Antibody Fv design against a Claviceps cyanovirin-N domain-containing protein

Target, possibly a single domain of the Claviceps protein: MHAISLLAFLLPLVAARNHKQCDCWSFNDPDGWGYNTGLTHYVCNNYYSEKKTALYDDGLGRCLSRNEQIDGDEWQLLCQQAGQNGYHAITADGDIDLSSPKEYRKDVFGHCLK

Starting Fv: VH: QVQLQESGPGLVAPSQSLSITCTVSGFSLTDSGVNWVRQPPGKGLEWLGMILSSGTTAYNSALKSRLSISKDNSKSQVFLKMNSLHTDDTARYYCARNVSMIMDYWGQGTTVTVSS VL: DIVLTQSPASLSASVGETVTITCRASGNIGDLVAWYQQKQGKSPQLLVYYTDELADGVPSRFSGSGSGTQYSLKINSLQPDDFGSYYCQHNLRLPYTFGGGTKLEIK

Computed backbone of the complex, before any changes:
């Protein structure tokens, strides 16, 4: 029952674009497709926070880059890889909690806004 | 216009390594990524992996231990390396431009034969 | 891995006919389906992406459709240049996979 694709409505075939805001969507039994704030937080902090190119915003549940430094194709690939390989929780201080159990999501796509 | 061209060794012995170069023109490797796909004789297509404009890579898990994809942006070249070749690695190898995880332009491919 | 099963595996048709090729996925692929045409001895060429979007320069007699696990490519009014092999492909999860192909031959 996986009947949604936000990417089909957004992306003509053009070169990869940089974005200000991105999140990961996953299929979550039994609720269906939805934002995955845990996965989004992990991808944002594991791949963008040390480079200071983006920061996770708890209020929006999105990874934010004021300088438009999130490549949409990279974001989607990183969401998919992290979901399939497993991702850890993030502590209140923004660190990856390596002691937490990994979560897995097979069906994941990245979604970016201007 | 957008073009991709593969260059490879032709014939390679089993247990050796394969190196193929994809040379691109009409776009920059800083703007778009590249996929690698192979096609054994008379058979279908198999996705091998990709490298994105950022340099981030992904690989087909069945082949991941033997594959490496890299690039040189200044030379407009993408490199595929595959170790520990078997005869069933005989195929035509393609590179294709990646846009939104879709392969919109393909090279002509290069045939690699793995044989003693 | 998501397996894409194409049917039919081969098909003979005459110029002017309409044909439909199907692609069934082993799991829901969220409309993330592309179709490629490969003529004998040539490289693949993109026809359709995101289920139903035509690539630049592709004639409107090609159309894609589907949802969930079932997708189709329809070719209206076949032309001599349309004969070759057709592949579906998904990009929802890694690894990205192709269907086994459908060979379209002229009668």
């Amino acid at each position: 029952m996986h009947a949604i694709s936000l990417l089909a409505f957004l992306l003509p075939l053009v070169a990869a674009r940089n974005h200000k805001q991105c999140d990961c969507w996953s299929f979550n039994d039994p609720d269906g497709w939805g934002y995955n704030t845990g996965l989004t937080h992990y991808v944002c902090n594991n791949y963008y926070s040390e480079k200071k190119t983006a920061l996770y915003d708890d209020g929006l549940g999105r990874c934010l880059s004021r300088n438009e430094q999130i490549d949409g194709d990279e974001w989607q690939l990183l969401c998919q890889q992290a979901g399939q390989n497993g991702y850890h929780a993030i502590t209140a201080d923004g660190d990856i909690d390596l002691s937490s159990p990994k979560e897995y999501r097979k069906d994941v796509f990245g979604h970016c806004l201007k | 216009q957008v073009q991709l061209q593969e260059s490879g060794p032709g014939l390679v012995a089993p247990s050796q390594s394969l190196s193929i170069t994809c040379t691109v023109s009409g776009f920059s490797l800083t703007d778009s990524g590249v996929n690698w796909v192979r096609q054994p004789p008379g058979k279908g297509l198999e996705w091998l992996g990709m490298i994105l404009s950022s340099g981030t890579t992904a690989y087909n898990s069945a082949l991941k231990s033997r594959l490496s994809i890299s690039k040189d942006n200044s030379k407009s070249q993408v490199f595929l390396k595959m170790n520990s070749l078997h005869t069933d690695d005989t195929a035509r190898y393609y590179c294709a431009r990646n846009v939104s995880m879709i392969m919109d332009y393909w090279g002509q491919g290069t045939t690699v034969t793995v044989s003693s | 891995d998501i397996v894409l099963t194409q049917s039919p595996a081969s098909l003979s048709a005459s110029v002017g006919e309409t044909v439909t090729i199907t692609c069934r996925a082993s799991g829901n692929i969220g409309d993330l389906v592309a179709w490629y045409q490969q003529k004998q001895g040539k490289s693949p060429q993109l026809l359709v992406y995101y289920t139903d979007e035509l690539a630049d320069g592709v004639p409107s007699r090609f159309s894609g459709s589907g949802s969930g696990t079932q997708y189709s490519l329809k070719i209206n009014s076949l032309q001599p240049d349309d004969f070759g092999s057709y592949y579906c492909q998904h990009n929802l999860r890694l690894p990205y996979t192709f269907g086994g192909g459908t060979k379209l031959e002229i009668k």

The site spans three regions of the target: a leucine-rich stretch near the N-terminus, a helix running from Asp73 to Gln84, and a patch around Trp33, Lys106 and Asp107. Initially VH lies mainly against the helix, while VL reaches all three regions. Antibody residues are labelled VH or VL and numbered sequentially along each chain; unlabelled residues are the target's. All structures and outcomes here are computed, not measured, with each edit's effect inferred from a prediction of the interface.

Step 1. What does phenylalanine in place of VH Met101, in CDR-H3, do to the starting design? Result: It is predicted to strengthen binding, and this design becomes the current lead. Both side chains rest against Asp73, Gln76 and Leu77, but a rigid ring may cover this helix face better than a flexible chain. Elsewhere, VH Asp31 gains a salt bridge to Arg17.

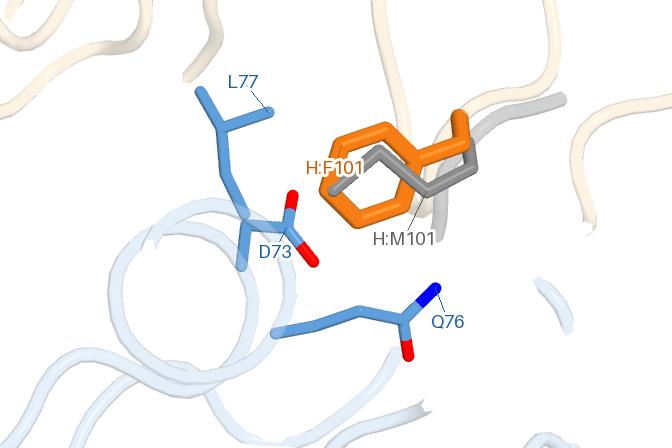
Phenylalanine in place of VH Met101 beside Asp73, Gln76 and Leu77, with the old side chain gray, the new one orange and target residues blue. Throughout, dashed lines are the polar contacts of just the one model drawn; the text goes by what most predictions agree on, which may be fewer bonds.

Step 2. What follows from valine in place of both VL Leu32 (CDR-L1) and VL Leu92 (CDR-L3)? Result: The design is predicted to bind more tightly, so both edits join the current lead. VL Val32 keeps Leu6 and Leu10 as neighbors and adds Phe109. VL Val92 stays against Trp33, while its backbone hydrogen bond moves from Gln80 to the backbone of Val108. VL Gly30 also pairs with the Leu6 backbone, and VL Asn28 engages Phe27 and Trp33. Shorter hydrophobic side chains may let the loops settle closer, though neither edit can be credited alone.

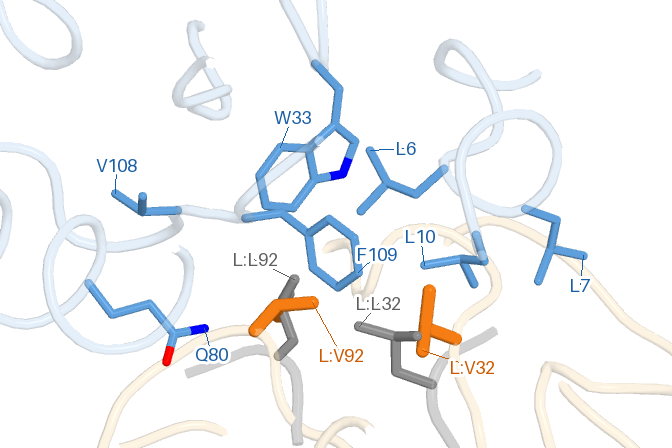
Valine in place of VL Leu32 and VL Leu92, with Leu6, Leu10, Trp33, Gln80, Val108 and Phe109.

Step 3. How does tyrosine in place of VL Gly30, in CDR-L1, compare? Result: Predicted binding is about the same, and the current lead stands. The tyrosine lies against Leu6, Trp33, Asp107 and Phe109 and hydrogen-bonds to Asp107. However, the backbone bond to Leu6 disappears, as do the contacts of VL Asn28 and the hydrogen bond from VL Asp31 to Ser5. Gains and losses appear to cancel.

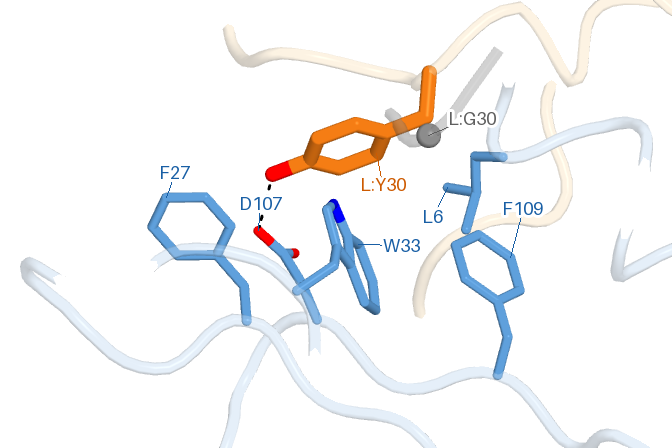
Tyrosine in place of VL Gly30, with Leu6, Phe27, Trp33, Asp107 and Phe109.

Step 4. What happens with methionine in place of VL Arg93, in CDR-L3? Result: The edit is predicted to weaken binding and is dropped. Arginine lies along Lys106 and forms a salt bridge with Asp107. Methionine preserves the Lys106 contact but carries no charge, so the missing salt bridge is the likely cost.

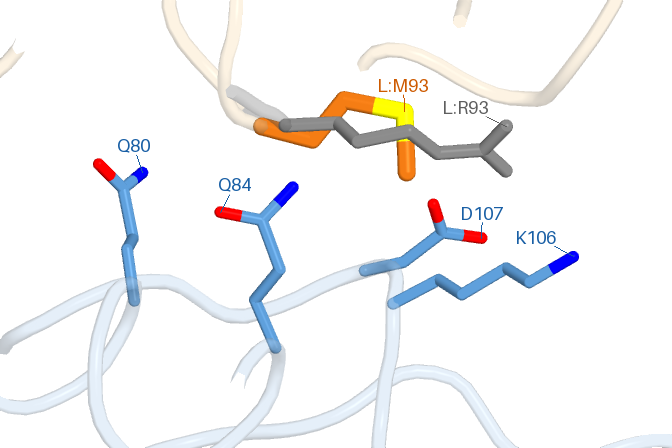
Methionine in place of VL Arg93, with Gln80, Gln84, Lys106 and Asp107.

Step 5. What comes of methionine in place of VH Phe101, together with threonine in place of VL Asn91 in CDR-L3? Result: This pair is predicted to bind more weakly, and neither edit is kept. VL Thr91 retains the backbone hydrogen bond to Gln80 and adds one to Gln76, but VH Met101 no longer reaches Leu77, and CDR-L1 loses bonds to Ser5 and Leu6. Step 1 makes the methionine a plausible cause; the threonine's own effect is unknown.

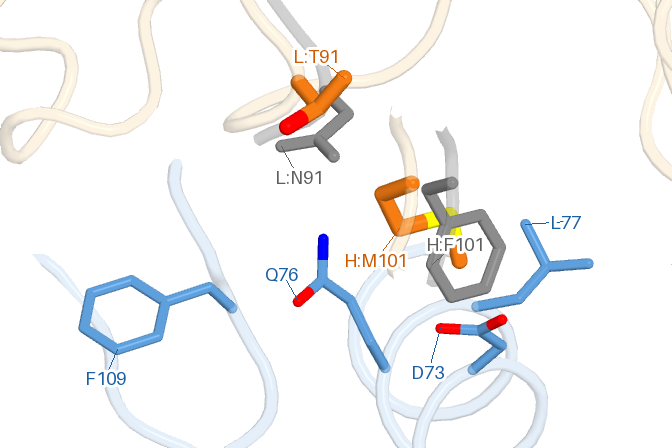
Methionine in place of VH Phe101 and threonine in place of VL Asn91, with Asp73, Gln76, Leu77 and Phe109.

Step 6. How does the design fare with lysine in place of VL Tyr50, in CDR-L2? Result: It is predicted to bind more weakly, so the tyrosine stays. Its ring sits against Leu7 and Leu10, and it hydrogen-bonds to the Leu11 backbone. Lysine only grazes Leu10 and Pro12, and the CDR-L1 bonds to Ser5 and Leu6 are lost. A narrow, charged side chain seems a poor partner for these leucines.

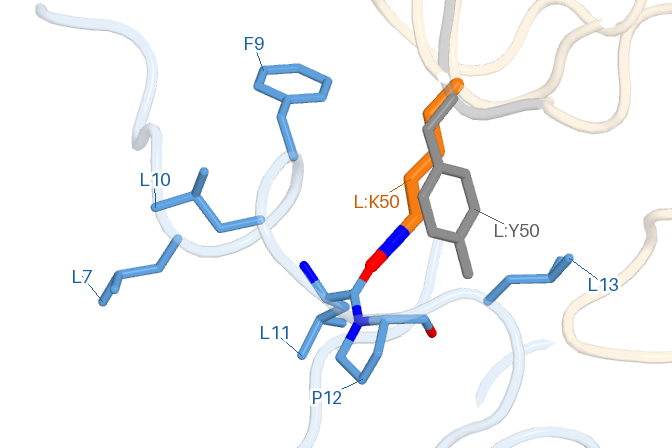
Lysine in place of VL Tyr50, with Leu7, Leu10, Leu11 and Pro12.

Step 7. What is the effect of phenylalanine in place of VL Asn28 (CDR-L1), plus asparagine in place of VL Tyr49 (framework)? Result: Together they are predicted to weaken binding, and the current lead is unchanged. VL Phe28 touches Trp33 but gives up the hydrogen bond to it and the contact with Phe27. The shorter VL Asn49 loses Leu13, as does VH Val99, and VH Ser100 loses its backbone bond to Asp73. Either edit, or both, could be responsible.

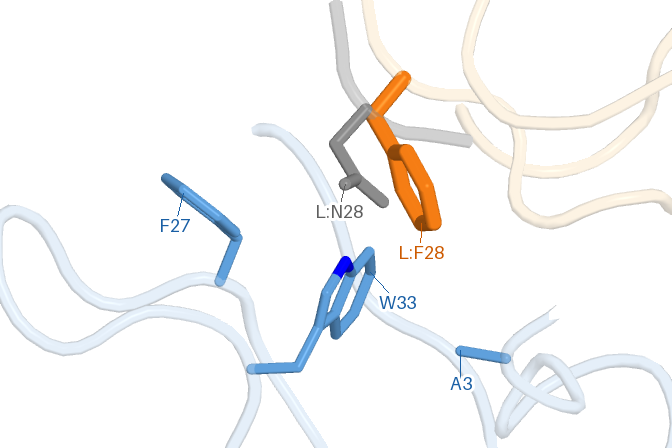
Phenylalanine in place of VL Asn28, with Ala3, Phe27 and Trp33.

Step 8. What about tyrosine in place of VH Arg97, at the base of CDR-H3? Result: The design is predicted to bind much more weakly and is set aside. The arginine has no steady contact with the target, yet the variant cannot be positioned reliably. Contacts do not explain this; the arginine may support the shape of the loop.

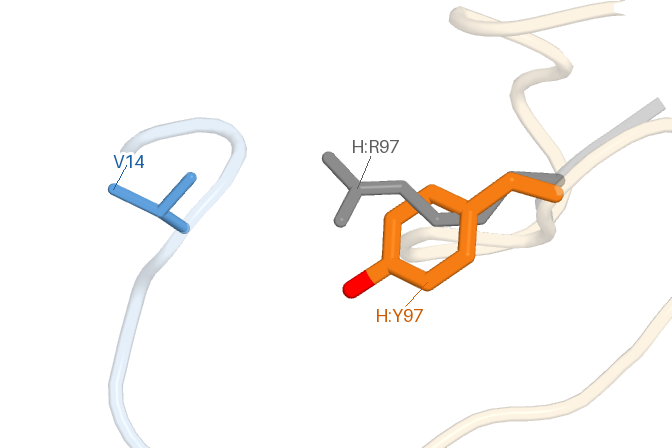
Tyrosine in place of VH Arg97, with Val14.

Step 9. What do isoleucine in place of VL Val32 and valine in place of VL Asn91 do together? Result: Predicted binding is essentially unchanged, and the pair is not adopted. VL Ile32 meets the same Leu6, Leu10 and Phe109, and VL Val91 keeps the hydrogen bond to Gln80. That bond uses the antibody's backbone, which may leave some freedom in the side chain.

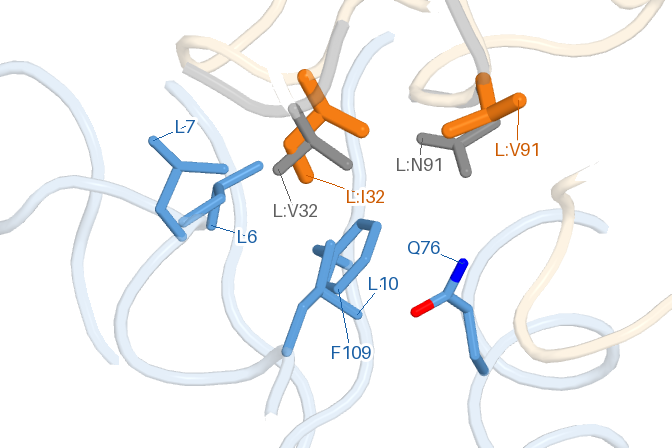
Isoleucine in place of VL Val32 and valine in place of VL Asn91, with Leu6, Leu10, Gln76 and Phe109.

Step 10. How does tyrosine in place of VL Arg93 perform? Result: It is predicted to weaken binding sharply, so arginine remains. No dependable binding arrangement emerges from which to read new contacts. Like methionine, tyrosine cannot form the salt bridge with Asp107, and its bulky ring may also fit poorly where a flexible chain runs along Lys106.

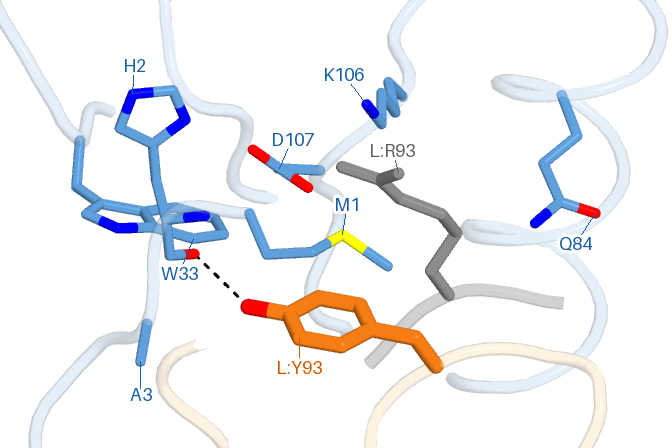
Tyrosine in place of VL Arg93, with Trp33, Gln84, Lys106 and Asp107.

Step 11. What changes with aspartate in place of VL Tyr96, in CDR-L3? Result: This variant is predicted to bind far more weakly and is discarded. Tyrosine hydrogen-bonds to Gln80, whereas aspartate makes no lasting contact, and VH Met50 loses its contact with Leu77. Aspartate is probably too short to reach Gln80, and its charge may be costly in this enclosed position.

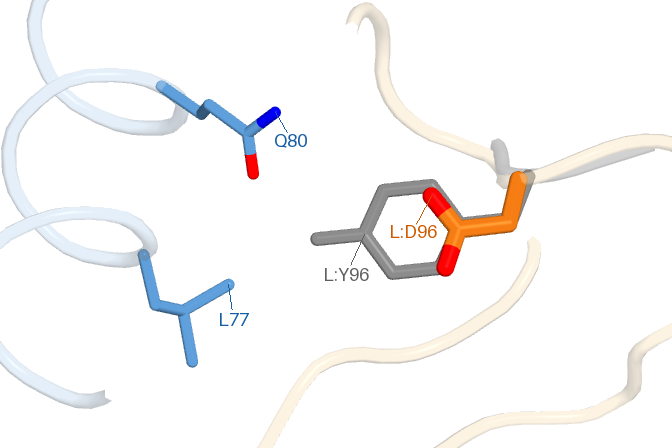
Aspartate in place of VL Tyr96, with Leu77 and Gln80.

Step 12. What does leucine in place of VL Ile29, in CDR-L1, bring? Result: The design is predicted to bind more tightly and takes over as the current lead. Isoleucine has no consistent target contact, and leucine merely brushes Leu6 and Trp33. Such faint contacts hardly explain the gain, which may come from how the side chain supports the loop from within.

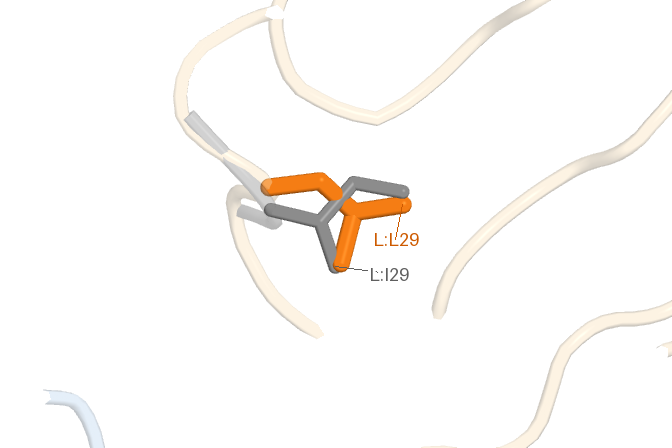
Leucine in place of VL Ile29, with no target residue close enough to be drawn.

Step 13. What follows from serine in place of VL Val92? Result: The edit is predicted to weaken binding greatly and is not carried forward. Serine touches Phe109 but loses both the Trp33 contact and the backbone pairing with Val108, while CDR-L1 lets go of Ser5 and the Leu6 backbone. Leucine and valine both reach Trp33, suggesting that a hydrophobic side chain here anchors the surrounding loops.

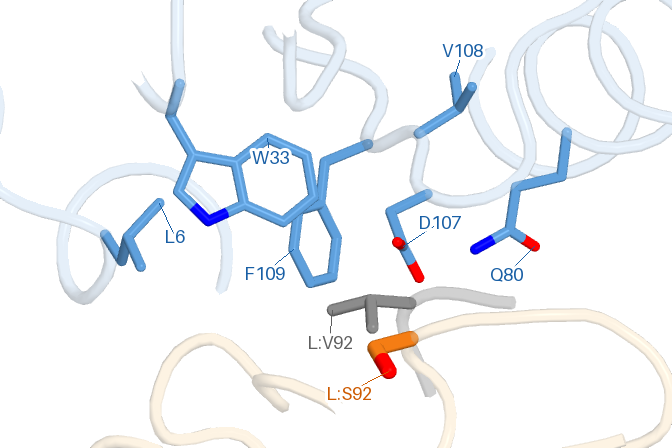
Serine in place of VL Val92, with Leu6, Trp33, Val108 and Phe109.

Step 14. How does glycine in place of VL Leu94, in CDR-L3, turn out? Result: With glycine the Fv is predicted to bind much more weakly, so leucine is retained. Leucine nestles against Leu77 and Gln80, and its backbone hydrogen-bonds to Gln84. The variant's position on the target is uncertain. Removing the side chain probably both leaves a gap against the helix and loosens the loop.

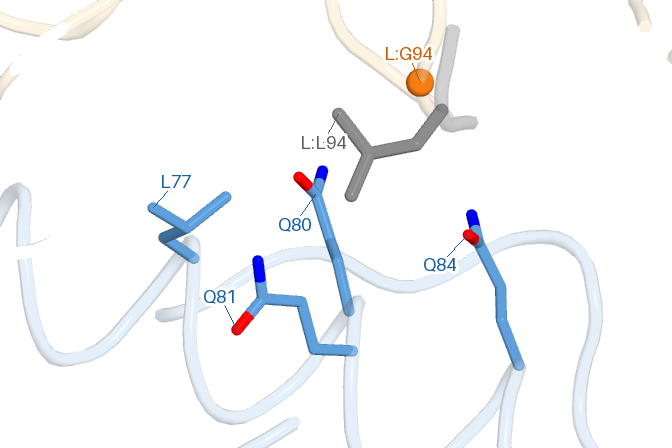
Glycine in place of VL Leu94, with Leu77, Gln80, Gln81 and Gln84.

Step 15. What happens with proline in place of VH Val99 (CDR-H3) and tryptophan in place of VL Tyr96? Result: The combination is predicted to weaken binding severely, and both edits are dropped. VH Pro99 still touches Leu13, but VL Trp96 only skims Gln80, without the hydrogen bond, and VL Val32 loses Leu10. This echoes step 11 in pointing to tyrosine's hydroxyl, although proline could also strain CDR-H3, and the effects cannot be separated.

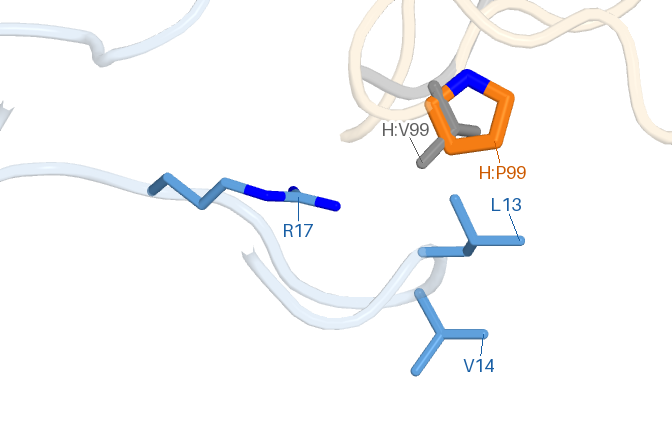
Proline in place of VH Val99, with Leu13, Val14 and Arg17.

Step 16. What is the effect of methionine in place of VH Phe101, combined with asparagine in place of VL Arg93? Result: The design is predicted to bind more weakly, leaving the current lead as it is. VH Met101 touches the same helix residues as phenylalanine. VL Asn93 replaces the Asp107 salt bridge with a neutral hydrogen bond and loses Lys106. Steps 1 and 4 suggest that both edits could contribute.

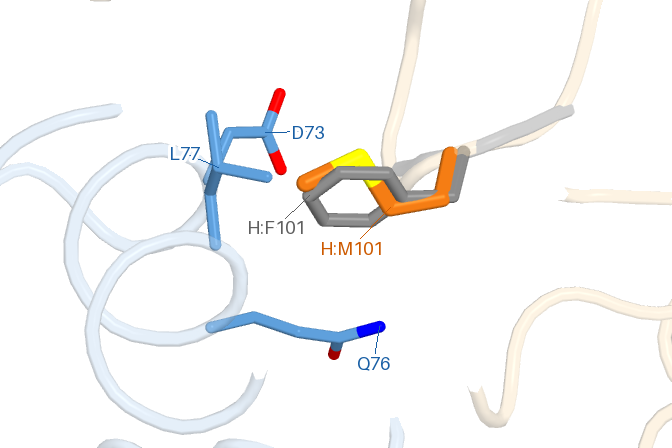
Methionine in place of VH Phe101, with Asp73, Gln76 and Leu77.

The best design overall is the one from step 12, carrying VH Phe101 with VL Leu29, Val32 and Val92. It is predicted to bind far more tightly than the starting Fv, and its interface is modelled with confidence.

Final Fv: VH: QVQLQESGPGLVAPSQSLSITCTVSGFSLTDSGVNWVRQPPGKGLEWLGMILSSGTTAYNSALKSRLSISKDNSKSQVFLKMNSLHTDDTARYYCARNVSFIMDYWGQGTTVTVSS VL: DIVLTQSPASLSASVGETVTITCRASGNLGDVVAWYQQKQGKSPQLLVYYTDELADGVPSRFSGSGSGTQYSLKINSLQPDDFGSYYCQHNVRLPYTFGGGTKLEIK

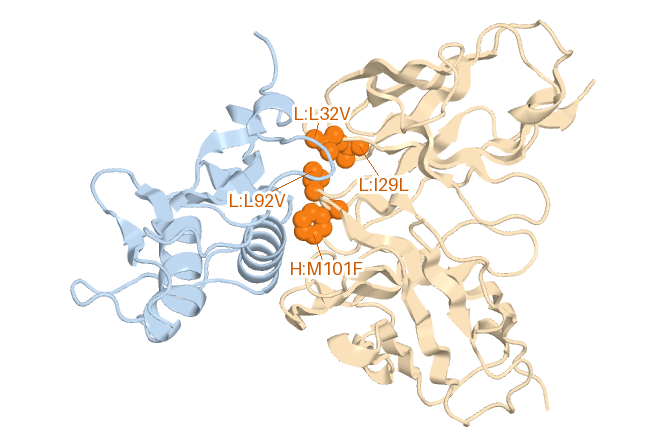
The final complex, with the target pale blue, the Fv pale orange and side chains that differ from the start shown as orange spheres.

Against this target, the predictions favor hydrophobic packing framed by well-placed polar bonds. On the helix, they favor an aromatic ring at VH 101, leucine at VL 94 against Leu77, and tyrosine at VL 96 to reach Gln80. CDR-H2 adds hydrogen bonds to Glu74 and Gln81, though these go untested. Around Trp33 and Phe109, they favor compact hydrophobic residues at VL 32 and VL 92, with arginine at VL 93 opposite Asp107. The N-terminal leucines suit tyrosine at VL 50.

Residues with little or no target contact also matter, with leucine preferred at VL 29 and arginine at VH 97. The predictions argue against removing the charge at VL 93, putting charges at VL 50 or VL 96, and shrinking VL 92 to serine or VL 94 to glycine. Extra contacts, as with tyrosine at VL 30, bring no predicted gain when existing ones are lost in exchange.